Sequence changes in a minibinder against ferredoxin

The starting design was a helical minibinder of 93 residues, modelled against ferredoxin, a small iron-sulfur electron carrier. All structures and outcomes here were computed, so every statement about binding is a prediction and not a measurement.

Target sequence: MPTVTFSHTGATLEVEPGGSFLTACEDSDAPADFGCQSGACGVCTLVVEQGAGNLIPGTEEELEVASQFSSEATARLGCQVVVNGDITVRPA

Starting binder sequence: SLKKLSKKERERRRIRRILRAMVIMAKVDGGAEDKKVREVIKKIEKTEDLKKKVKLAEELFELMLELAKKKGQKIKAPNYEEMLAELRKLLNQ

The predicted pose of the binder on its target:
């Protein structure tokens, strides 16, 4: 099963392949921020430090919203992330 | 390594996440430069009473609307309104 590692806390979370990062975080005590959960507000922006290729690619719209919160090339909206393999993330 | 949460625990965390989200949005929308906004954010962070936090979050939104008018900035008011509506719903459960 894919493992999400939060580098800022060392916490880990297992996500089914193709699983929603948001749903997995809601079912547990994950150290992540969420707001609108629809991709509009950008509060959930993450930097993907490892494993960005294990995610379904973000739409142009998602990446533009994320860019308002981080200049990192691997910035993603956590509420829109679908996990297909191991990743390491931190809040923007 | 994370604990699974009960339904009540998820609801309380959702409330805390929404409150934190509103503070983050207010700071990104330029609220950190405004004294009244900074003071309301501090009150939200200090109080433990969730009903009082929600009332302060409503005040935060009103202050951000006023600030947007003064500076000619647009804020995404529907995002704040939706979050407040969800807070009220969760608090009544």
């Amino acid at each position: 099963m894919p493992t999400v590692t939060f580098s800022h806390t060392g916490a880990t979370l297992e996500v089914e392949p193709g699983g929603s990062f948001l749903t997995a975080c809601e079912d547990s005590d994950a150290p992540a921020d969420f707001g609108c959960q629809s991709g509009a507000c950008g509060v959930c922006t993450l930097v993907v430090e490892q494993g960005a290729g294990n995610l379904i690619p973000g739409t142009e719209e998602e990446l533009e919203v994320a860019s308002q919160f981080s200049s990192e090339a691997t910035a993603r909206l956590g509420c829109q992330v679908v996990v297909n393999g191991d990743i390491t993330v931190r809040p923007a | 390594s994370l604990k699974k949460l009960s339904k009540k625990e998820r609801e309380r965390r959702r409330i805390r996440r929404i409150l934190r989200a509103m503070v983050i949005m207010a700071k990104v929308d330029g609220g950190a430069e405004d004294k009244k906004v900074r003071e309301v954010i501090k009150k939200i962070e200090k109080t433990e009473d969730l009903k009082k936090k929600v009332k302060l979050a409503e005040e935060l939104f009103e202050l951000m609307l006023e600030l947007a008018k003064k500076k000619g900035q647009k804020i995404k008011a529907p995002n704040y309104e939706e979050m407040l509506a969800e807070l009220r719903k969760l608090l009544n459960q």

The binder's N-terminal loop lay along the target, with L2 against target A11 to L13 and D29 to P31, while K3 and L5 made backbone hydrogen bonds to target D29 and D27. From the binder's first helix, R13 and R20 formed salt bridges with target D29 and D33, and R14 and R17 hydrogen-bonded to the backbone of a long target loop. Further along, binder A21, I24 and M25 covered target V43, and V28 met target F69. M83, in the fourth helix, rested on target G35, C36 and C41.

Changes were made to the binder, and each mutant was compared with the reference, meaning the best design up to that point.

1. The mutant L2->Q + R10->Y + V28->I was predicted to diminish binding sharply. No reliable pose emerged, so the new side chains could not be placed with confidence. Glutamine put a polar amide where leucine had met target L13, A30 and P31, tyrosine removed a positive charge beside target E26, and isoleucine added bulk against target F69. Any of these could have contributed, and none was kept.

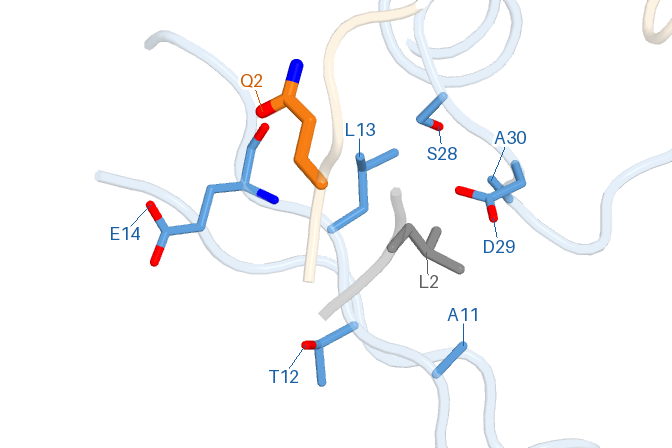
The L2->Q change near target A11 to E14 and S28 to A30, with the old side chain in gray, the new one in orange and target residues in blue. Here and below, any dashes link polar atoms that lie close in one sampled model; the text counts only contacts that most of the models share.

2. V28->H was predicted to boost binding. Valine had only packed against F69 in a target helix. Histidine kept that contact, extended it to target Q68 and formed a hydrogen bond with the Q68 backbone. A flat ring with polar nitrogens appeared well suited to a site offering both an aromatic neighbor and an accessible backbone. This mutant became the reference.

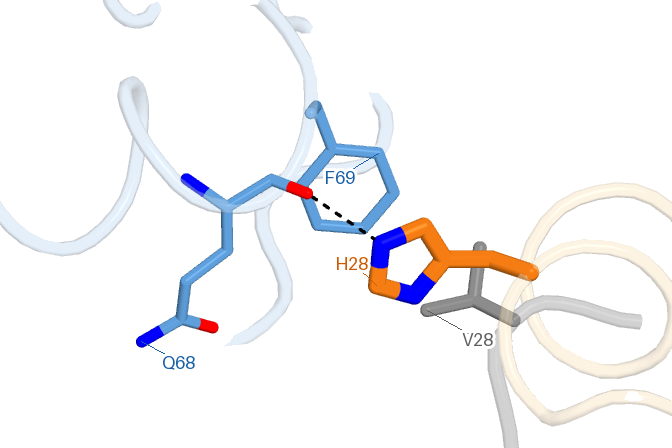
The V28->H change beside target Q68 and F69.

3. N79->G, in the fourth helix, was expected to hurt. Asparagine had packed against target C41, whereas glycine only grazed C36, A40 and C41. Binder M83 also lost its contact with C41, although M25 and K76 gained contacts there. Removing the side chain probably left this patch less well covered, and glycine tends to loosen a helix. N79 was retained.

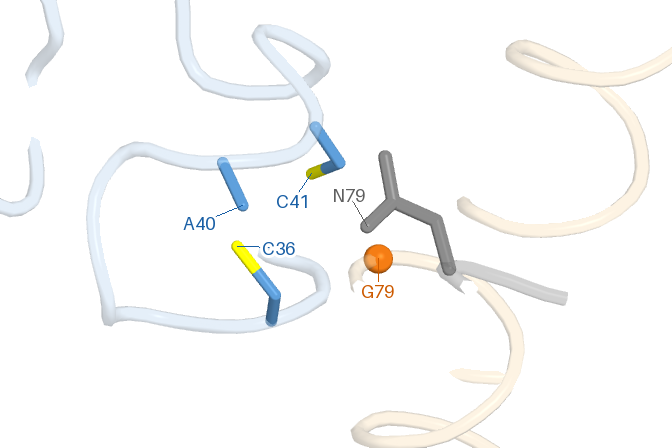
The N79->G change beside target C36, A40 and C41.

4. With L2->P + R17->K + A21->N, the complex was predicted to be greatly destabilized, and the binder had no dependable placement. In the reference, L2 touched target L13, R17 bonded to the backbone of target A30 and A32, and A21 sat against target V43. Proline restricts the backbone, lysine lacks arginine's broad array of hydrogen-bond donors, and asparagine is larger and more polar than alanine. Their effects could not be separated, and all were dropped.

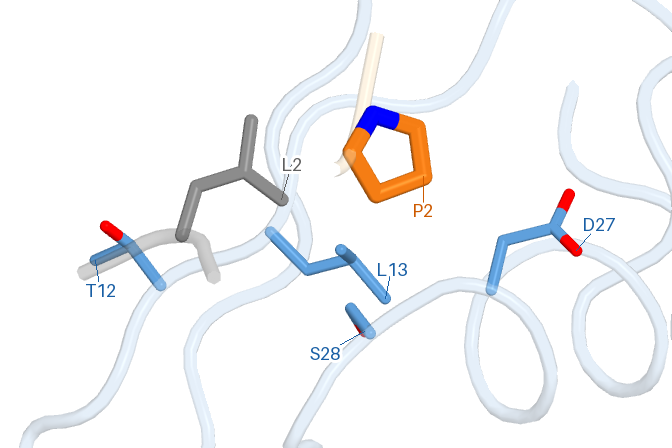
The L2->P change near target T12, L13, D27 and S28, with the mutant laid onto the earlier design's pose.

5. S1->G + R14->Q + R17->K was expected to hurt badly. The model gave no trustworthy pose. Serine had hydrogen-bonded to target T12, R14 to the backbone of target G35, and R17 to that of target A30 and A32. Arginine can bridge neighboring carbonyl oxygens in a way that glutamine and lysine reproduce poorly, which made the arginine replacements plausible but unproven causes. The reference stood.

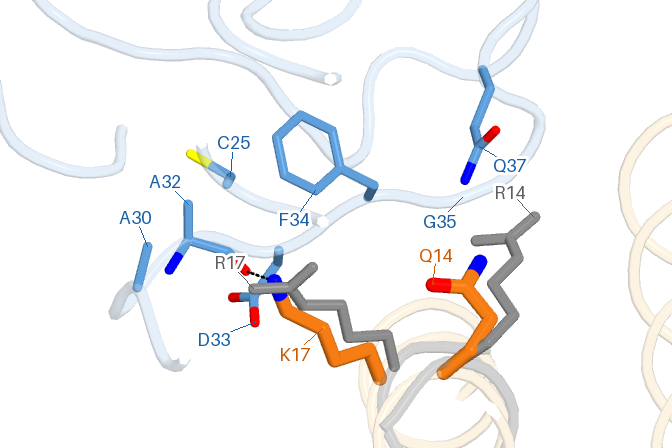
The R17->K and R14->Q changes near target C25, A30, A32 to G35 and Q37.

6. The single change K3->D was predicted to diminish binding severely. The backbone hydrogen bond from K3 to target D29 disappeared, and aspartate made only glancing contact with target D27. Binder S1 also lost a hydrogen bond to target T12, and L5 lost its bond to D27. Since aspartate has the same backbone as lysine, the likely cause was repulsion from the target's acidic E26, D27 and D29, displacing the binder's loop. Lysine stayed.

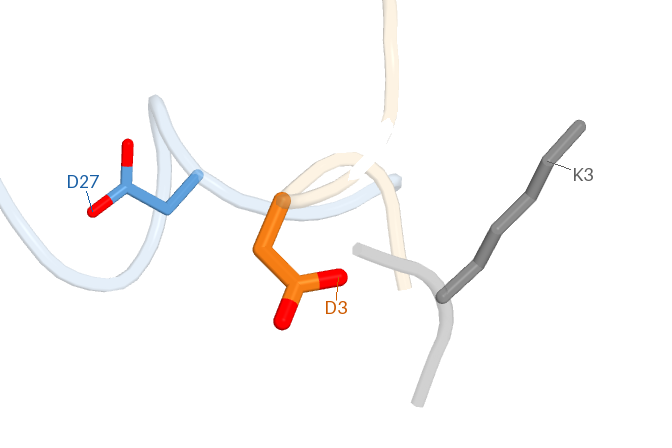
The K3->D change near target D27, with the old binder laid onto the new pose.

7. H28->M was predicted to destabilize the complex substantially. Histidine had packed against target Q68 and F69 and bonded to the Q68 backbone, while the methionine mutant yielded no convincing pose. The missing hydrogen bond was not a full explanation, because valine had supported a pose without it. A long, flexible side chain may simply have fitted this site poorly. Histidine was kept.

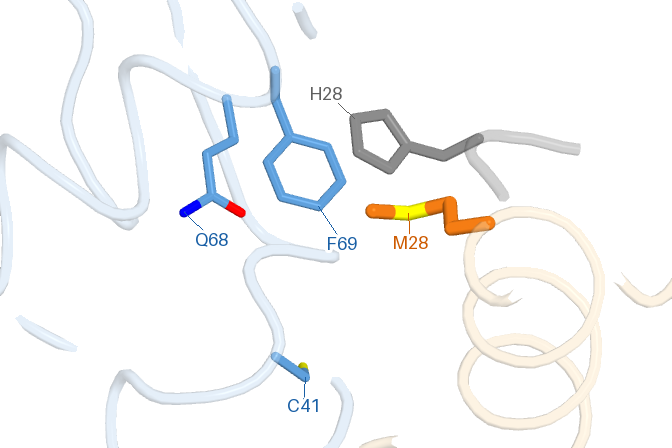
The H28->M change near target C41, Q68 and F69.

8. On its own, S1->G was expected to help. Glycine gave up serine's hydrogen bonds to target T12 and scarcely touched it, while binder R17 gained a hydrogen bond to the backbone of target C25. A more flexible terminus may have let the binder settle differently, though the contacts offered no clear explanation. The result pointed further toward the arginine replacements as the problem in mutant 5. G1 joined H28 in the new reference.

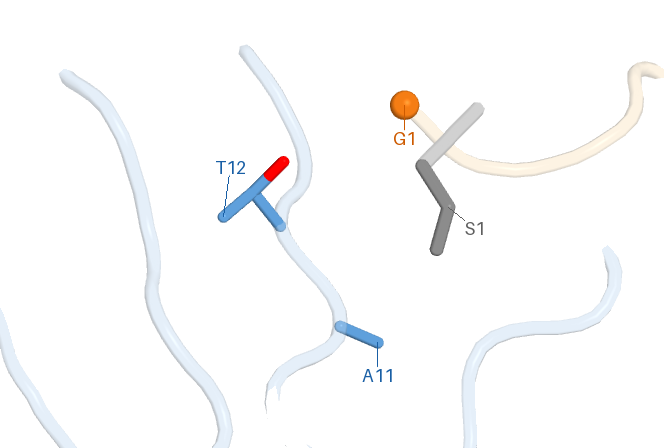
The S1->G change beside target A11 and T12.

9. K71->E left predicted binding essentially unchanged. Neither side chain at this position in the third helix made a lasting contact with the target. Reversing a charge was thus tolerated away from the interface, in contrast to the loss of positive charge at binder position 3. The change was not carried forward.

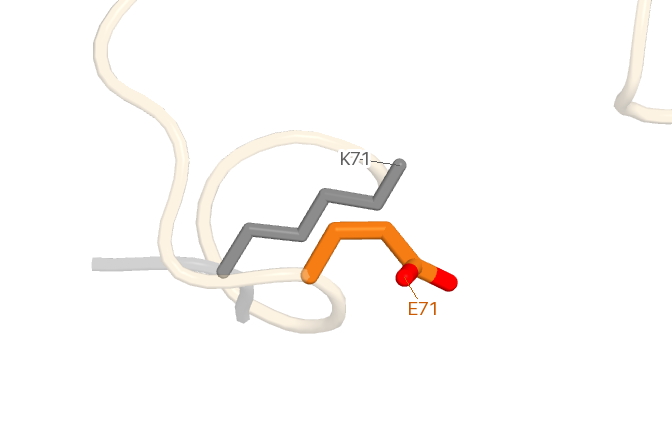
The K71->E change, with no target residue close enough to be drawn.

10. The combination D29->E + E48->K + K76->R was expected neither to help nor to hurt. Binder positions 29 and 48 had no persistent target contacts before or after. K76 had bonded to the backbone of target A40, whereas arginine bonded to the C41 backbone and to Q68 and packed against C41 and F69. Meanwhile, binder R17 lost its bond to target C25. The added contacts brought no net predicted gain, and the reference remained.

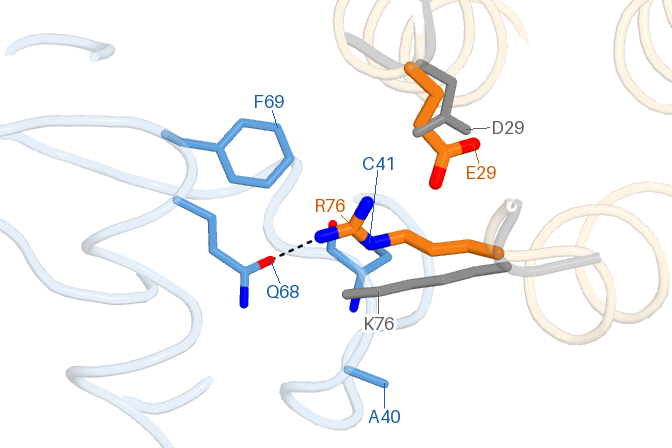
The K76->R and D29->E changes in the binder, shown with target A40, C41, Q68 and F69.

11. L2->V was predicted to diminish binding. Valine preserved the backbone hydrogen bond that leucine made with target T12 in this reference, still touched target L13 and A30, and picked up S28. It no longer packed against A11, T12, D29 or P31. The shorter side chain seemingly covered too little of the patch in this background, despite new contacts from binder G1, R10 and K76. Leucine was retained.

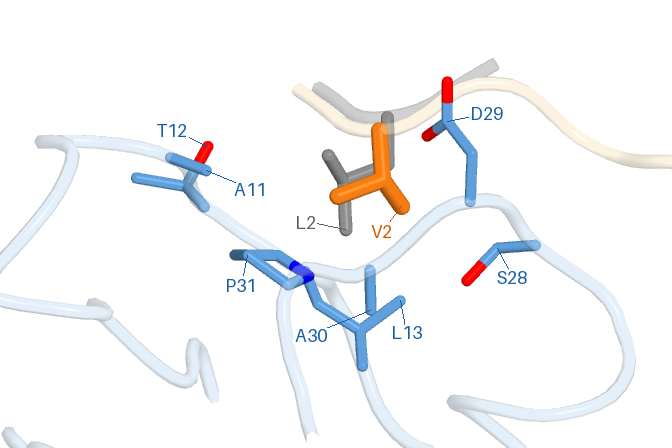
The L2->V change among target A11 to L13 and S28 to P31.

12. No appreciable effect on binding was predicted for K69->R. This binder position in the third helix stayed out of steady contact with the target, and the exchange preserved its positive charge. The reference kept lysine.

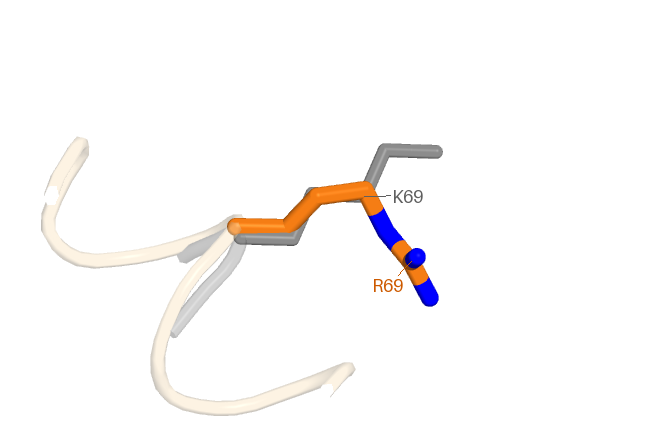
The K69->R change, with no target residue near enough to appear.

13. R13->M + K52->R + N79->A was predicted to stabilize the complex. R13, despite its salt bridge in the starting design, had only brushed target D29 in the reference, and methionine packed against that residue. Position 52 remained away from the target. Alanine kept asparagine's contact with target C41, which glycine had largely lost, and it generally favors a helix. Binder K76 gained a bond to the C41 backbone, while L2 and R17 lost bonds to target T12 and C25, and M83 left C41. No single change could be credited, and all three entered the reference.

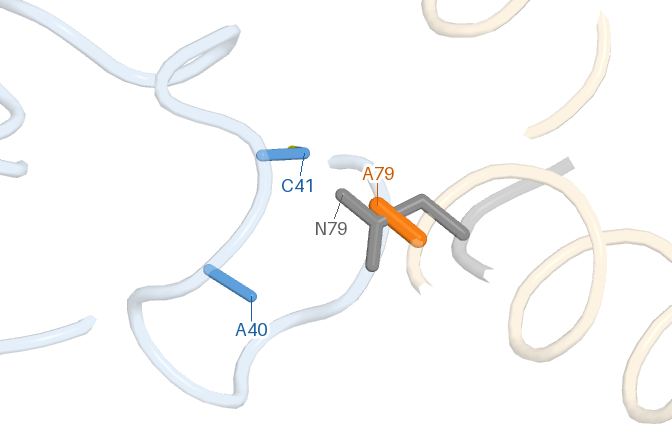
The N79->A change beside target A40 and C41.

14. A large loss of binding was predicted for L5->R + R17->N + E82->D. No pose could be assigned with confidence. L5 had lain along target D27 to D29, R17 had reached the backbone of target A30 and A32 while packing on F34, and E82 had bonded to target S38. Asparagine and aspartate may have been too short to reach those partners. Like the earlier mutants lacking R17, this one carried other changes that obscured the cause, and it was discarded.

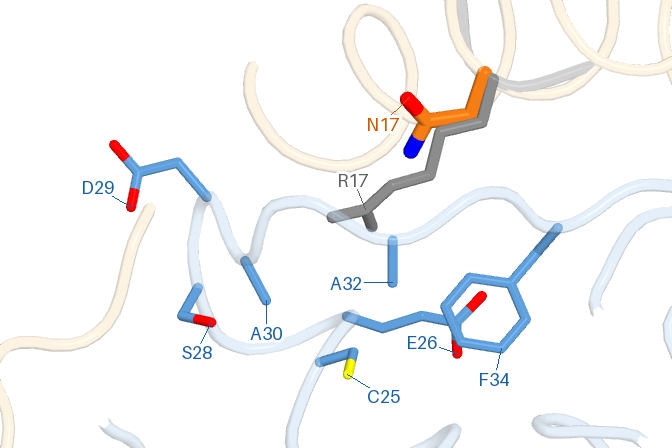
The R17->N change near target C25, E26, S28 to A30, A32 and F34, with the mutant laid onto the earlier design's pose.

15. M25->F was expected to hurt. Phenylalanine packed against target C41 and V43 just as methionine had, but binder K76 lost its hydrogen bonds to the backbone of target A40 and C41. The rigid ring may have crowded a space to which methionine could adapt, disturbing its neighbor. Methionine stayed.

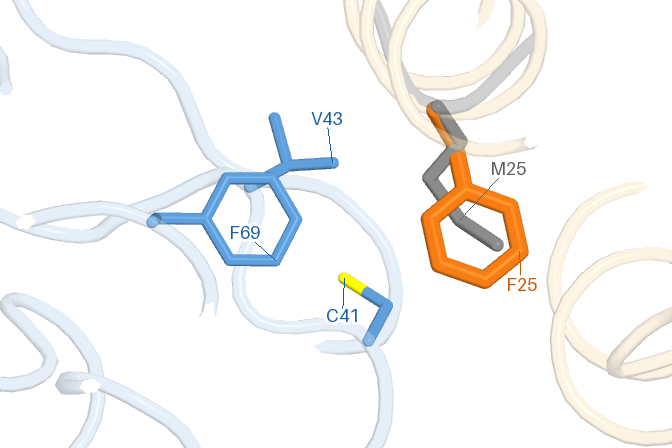
The M25->F change near target C41, V43 and F69.

16. For L2->Y, the prediction was strongly diminished binding. Leucine had nestled among target A11, L13, A30 and P31, but tyrosine lay against target T9 and the binder adopted a different pose. The large ring with its polar hydroxyl probably did not fit a site that accepted smaller aliphatic side chains. The change was rejected.

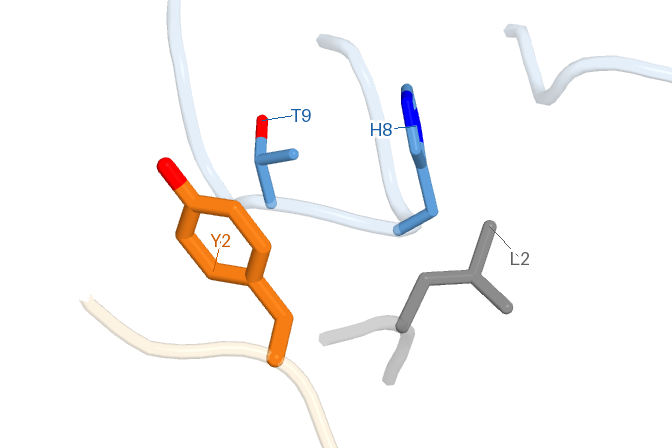
The L2->Y change near target H8 and T9, with the old binder laid onto the new pose.

17. L5->K was predicted to destabilize the complex. Lysine kept leucine's backbone bond to target D27 and its packing along D27 to D29, and new contacts included a salt bridge between binder R14 and target E26. However, binder K3 lost its hydrogen bonds to target D29, and M13 lost its packing there. Positive charge beside acidic residues apparently did not compensate for the weaker hold on D29, so leucine remained.

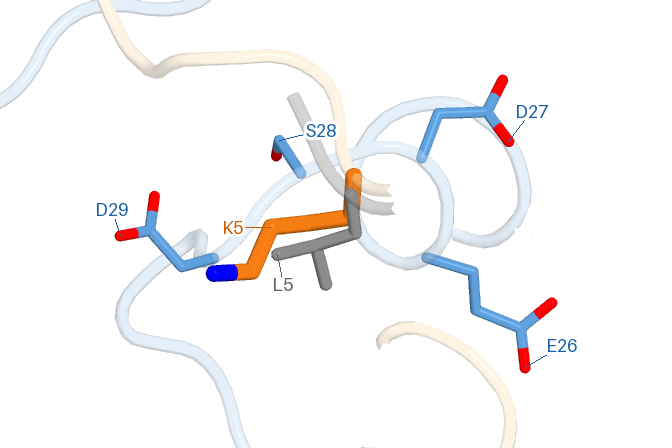
The L5->K change beside target E26 to D29.

18. E82->P was expected to hurt. Glutamate had hydrogen-bonded to target S38, and proline made no steady contact. Proline also lacks the backbone NH used in helical hydrogen bonding, so distortion of the fourth helix may have added to the loss. E82 was kept.

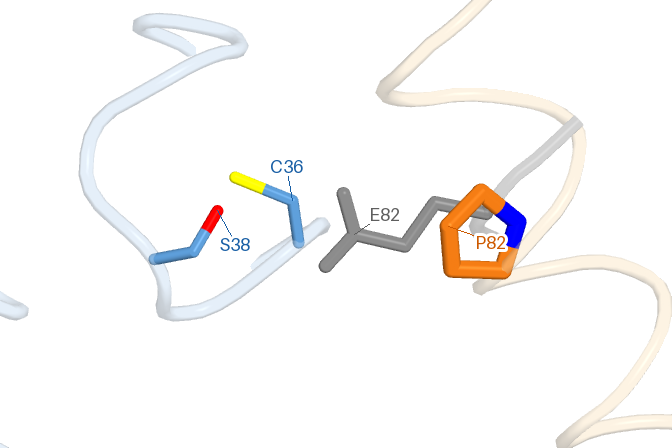
The E82->P change near target C36 and S38.

19. L2->V, now made in the reference from mutant 13, was predicted to leave binding about the same. Valine lost leucine's contacts with target A11 and P31, kept L13 and A30, and added S28 and a backbone bond to T12. Binder R17 gained bonds to the backbone of target C25 and S28 but left F34. These gains may have offset the smaller side chain, and the contrast with mutant 11 suggested that its cost depended on the surrounding sequence. The reference was unchanged.

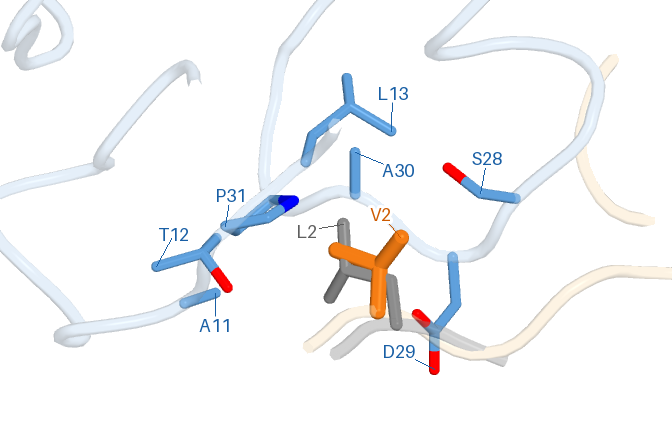
The L2->V change in the later reference, among target A11 to L13 and S28 to P31.

The best design overall was mutant 13, which differed from the start by S1->G + R13->M + V28->H + K52->R + N79->A. Its interface was modelled with confidence, and it was predicted to bind far better than the starting design.

Final binder sequence: GLKKLSKKERERMRIRRILRAMVIMAKHDGGAEDKKVREVIKKIEKTEDLKRKVKLAEELFELMLELAKKKGQKIKAPAYEEMLAELRKLLNQ

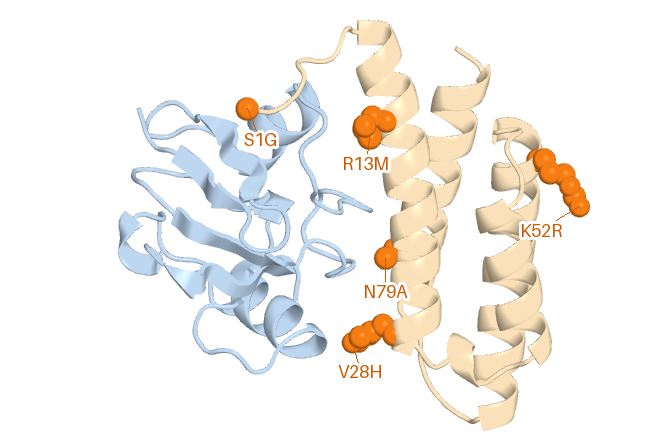
The whole final complex, with the target in pale blue, the binder in pale orange and the side chains that differ from the start as orange spheres.

Against this target, the predictions favored an N-terminal binder loop lying closely along the acidic D27 to D29 segment. Glycine suited binder position 1, lysine position 3 and leucine position 5. Position 2 called for a medium aliphatic side chain against target L13 and A30, with leucine the safest choice and valine tolerated in one background only.

In the binder's first helix, the predictions favored histidine at 28 for target Q68 and F69, and flexible methionine at 25 for target C41 and V43. R14 and R17, which held the backbone of the target loop, appeared worth preserving, although neither was changed alone. R20 on target D33, and A21 and I24 on target V43, were also part of the final interface. Near target S38 to C41, the favored arrangement had a basic residue at binder 76, a small side chain such as alanine at 79 and glutamate at 82.

The predictions argued against tyrosine at binder position 2, negative charge at 3, lysine at 5, phenylalanine at 25, methionine at 28, and helix-weakening glycine at 79 or proline at 82. Changes confined to positions away from the target offered no predicted benefit.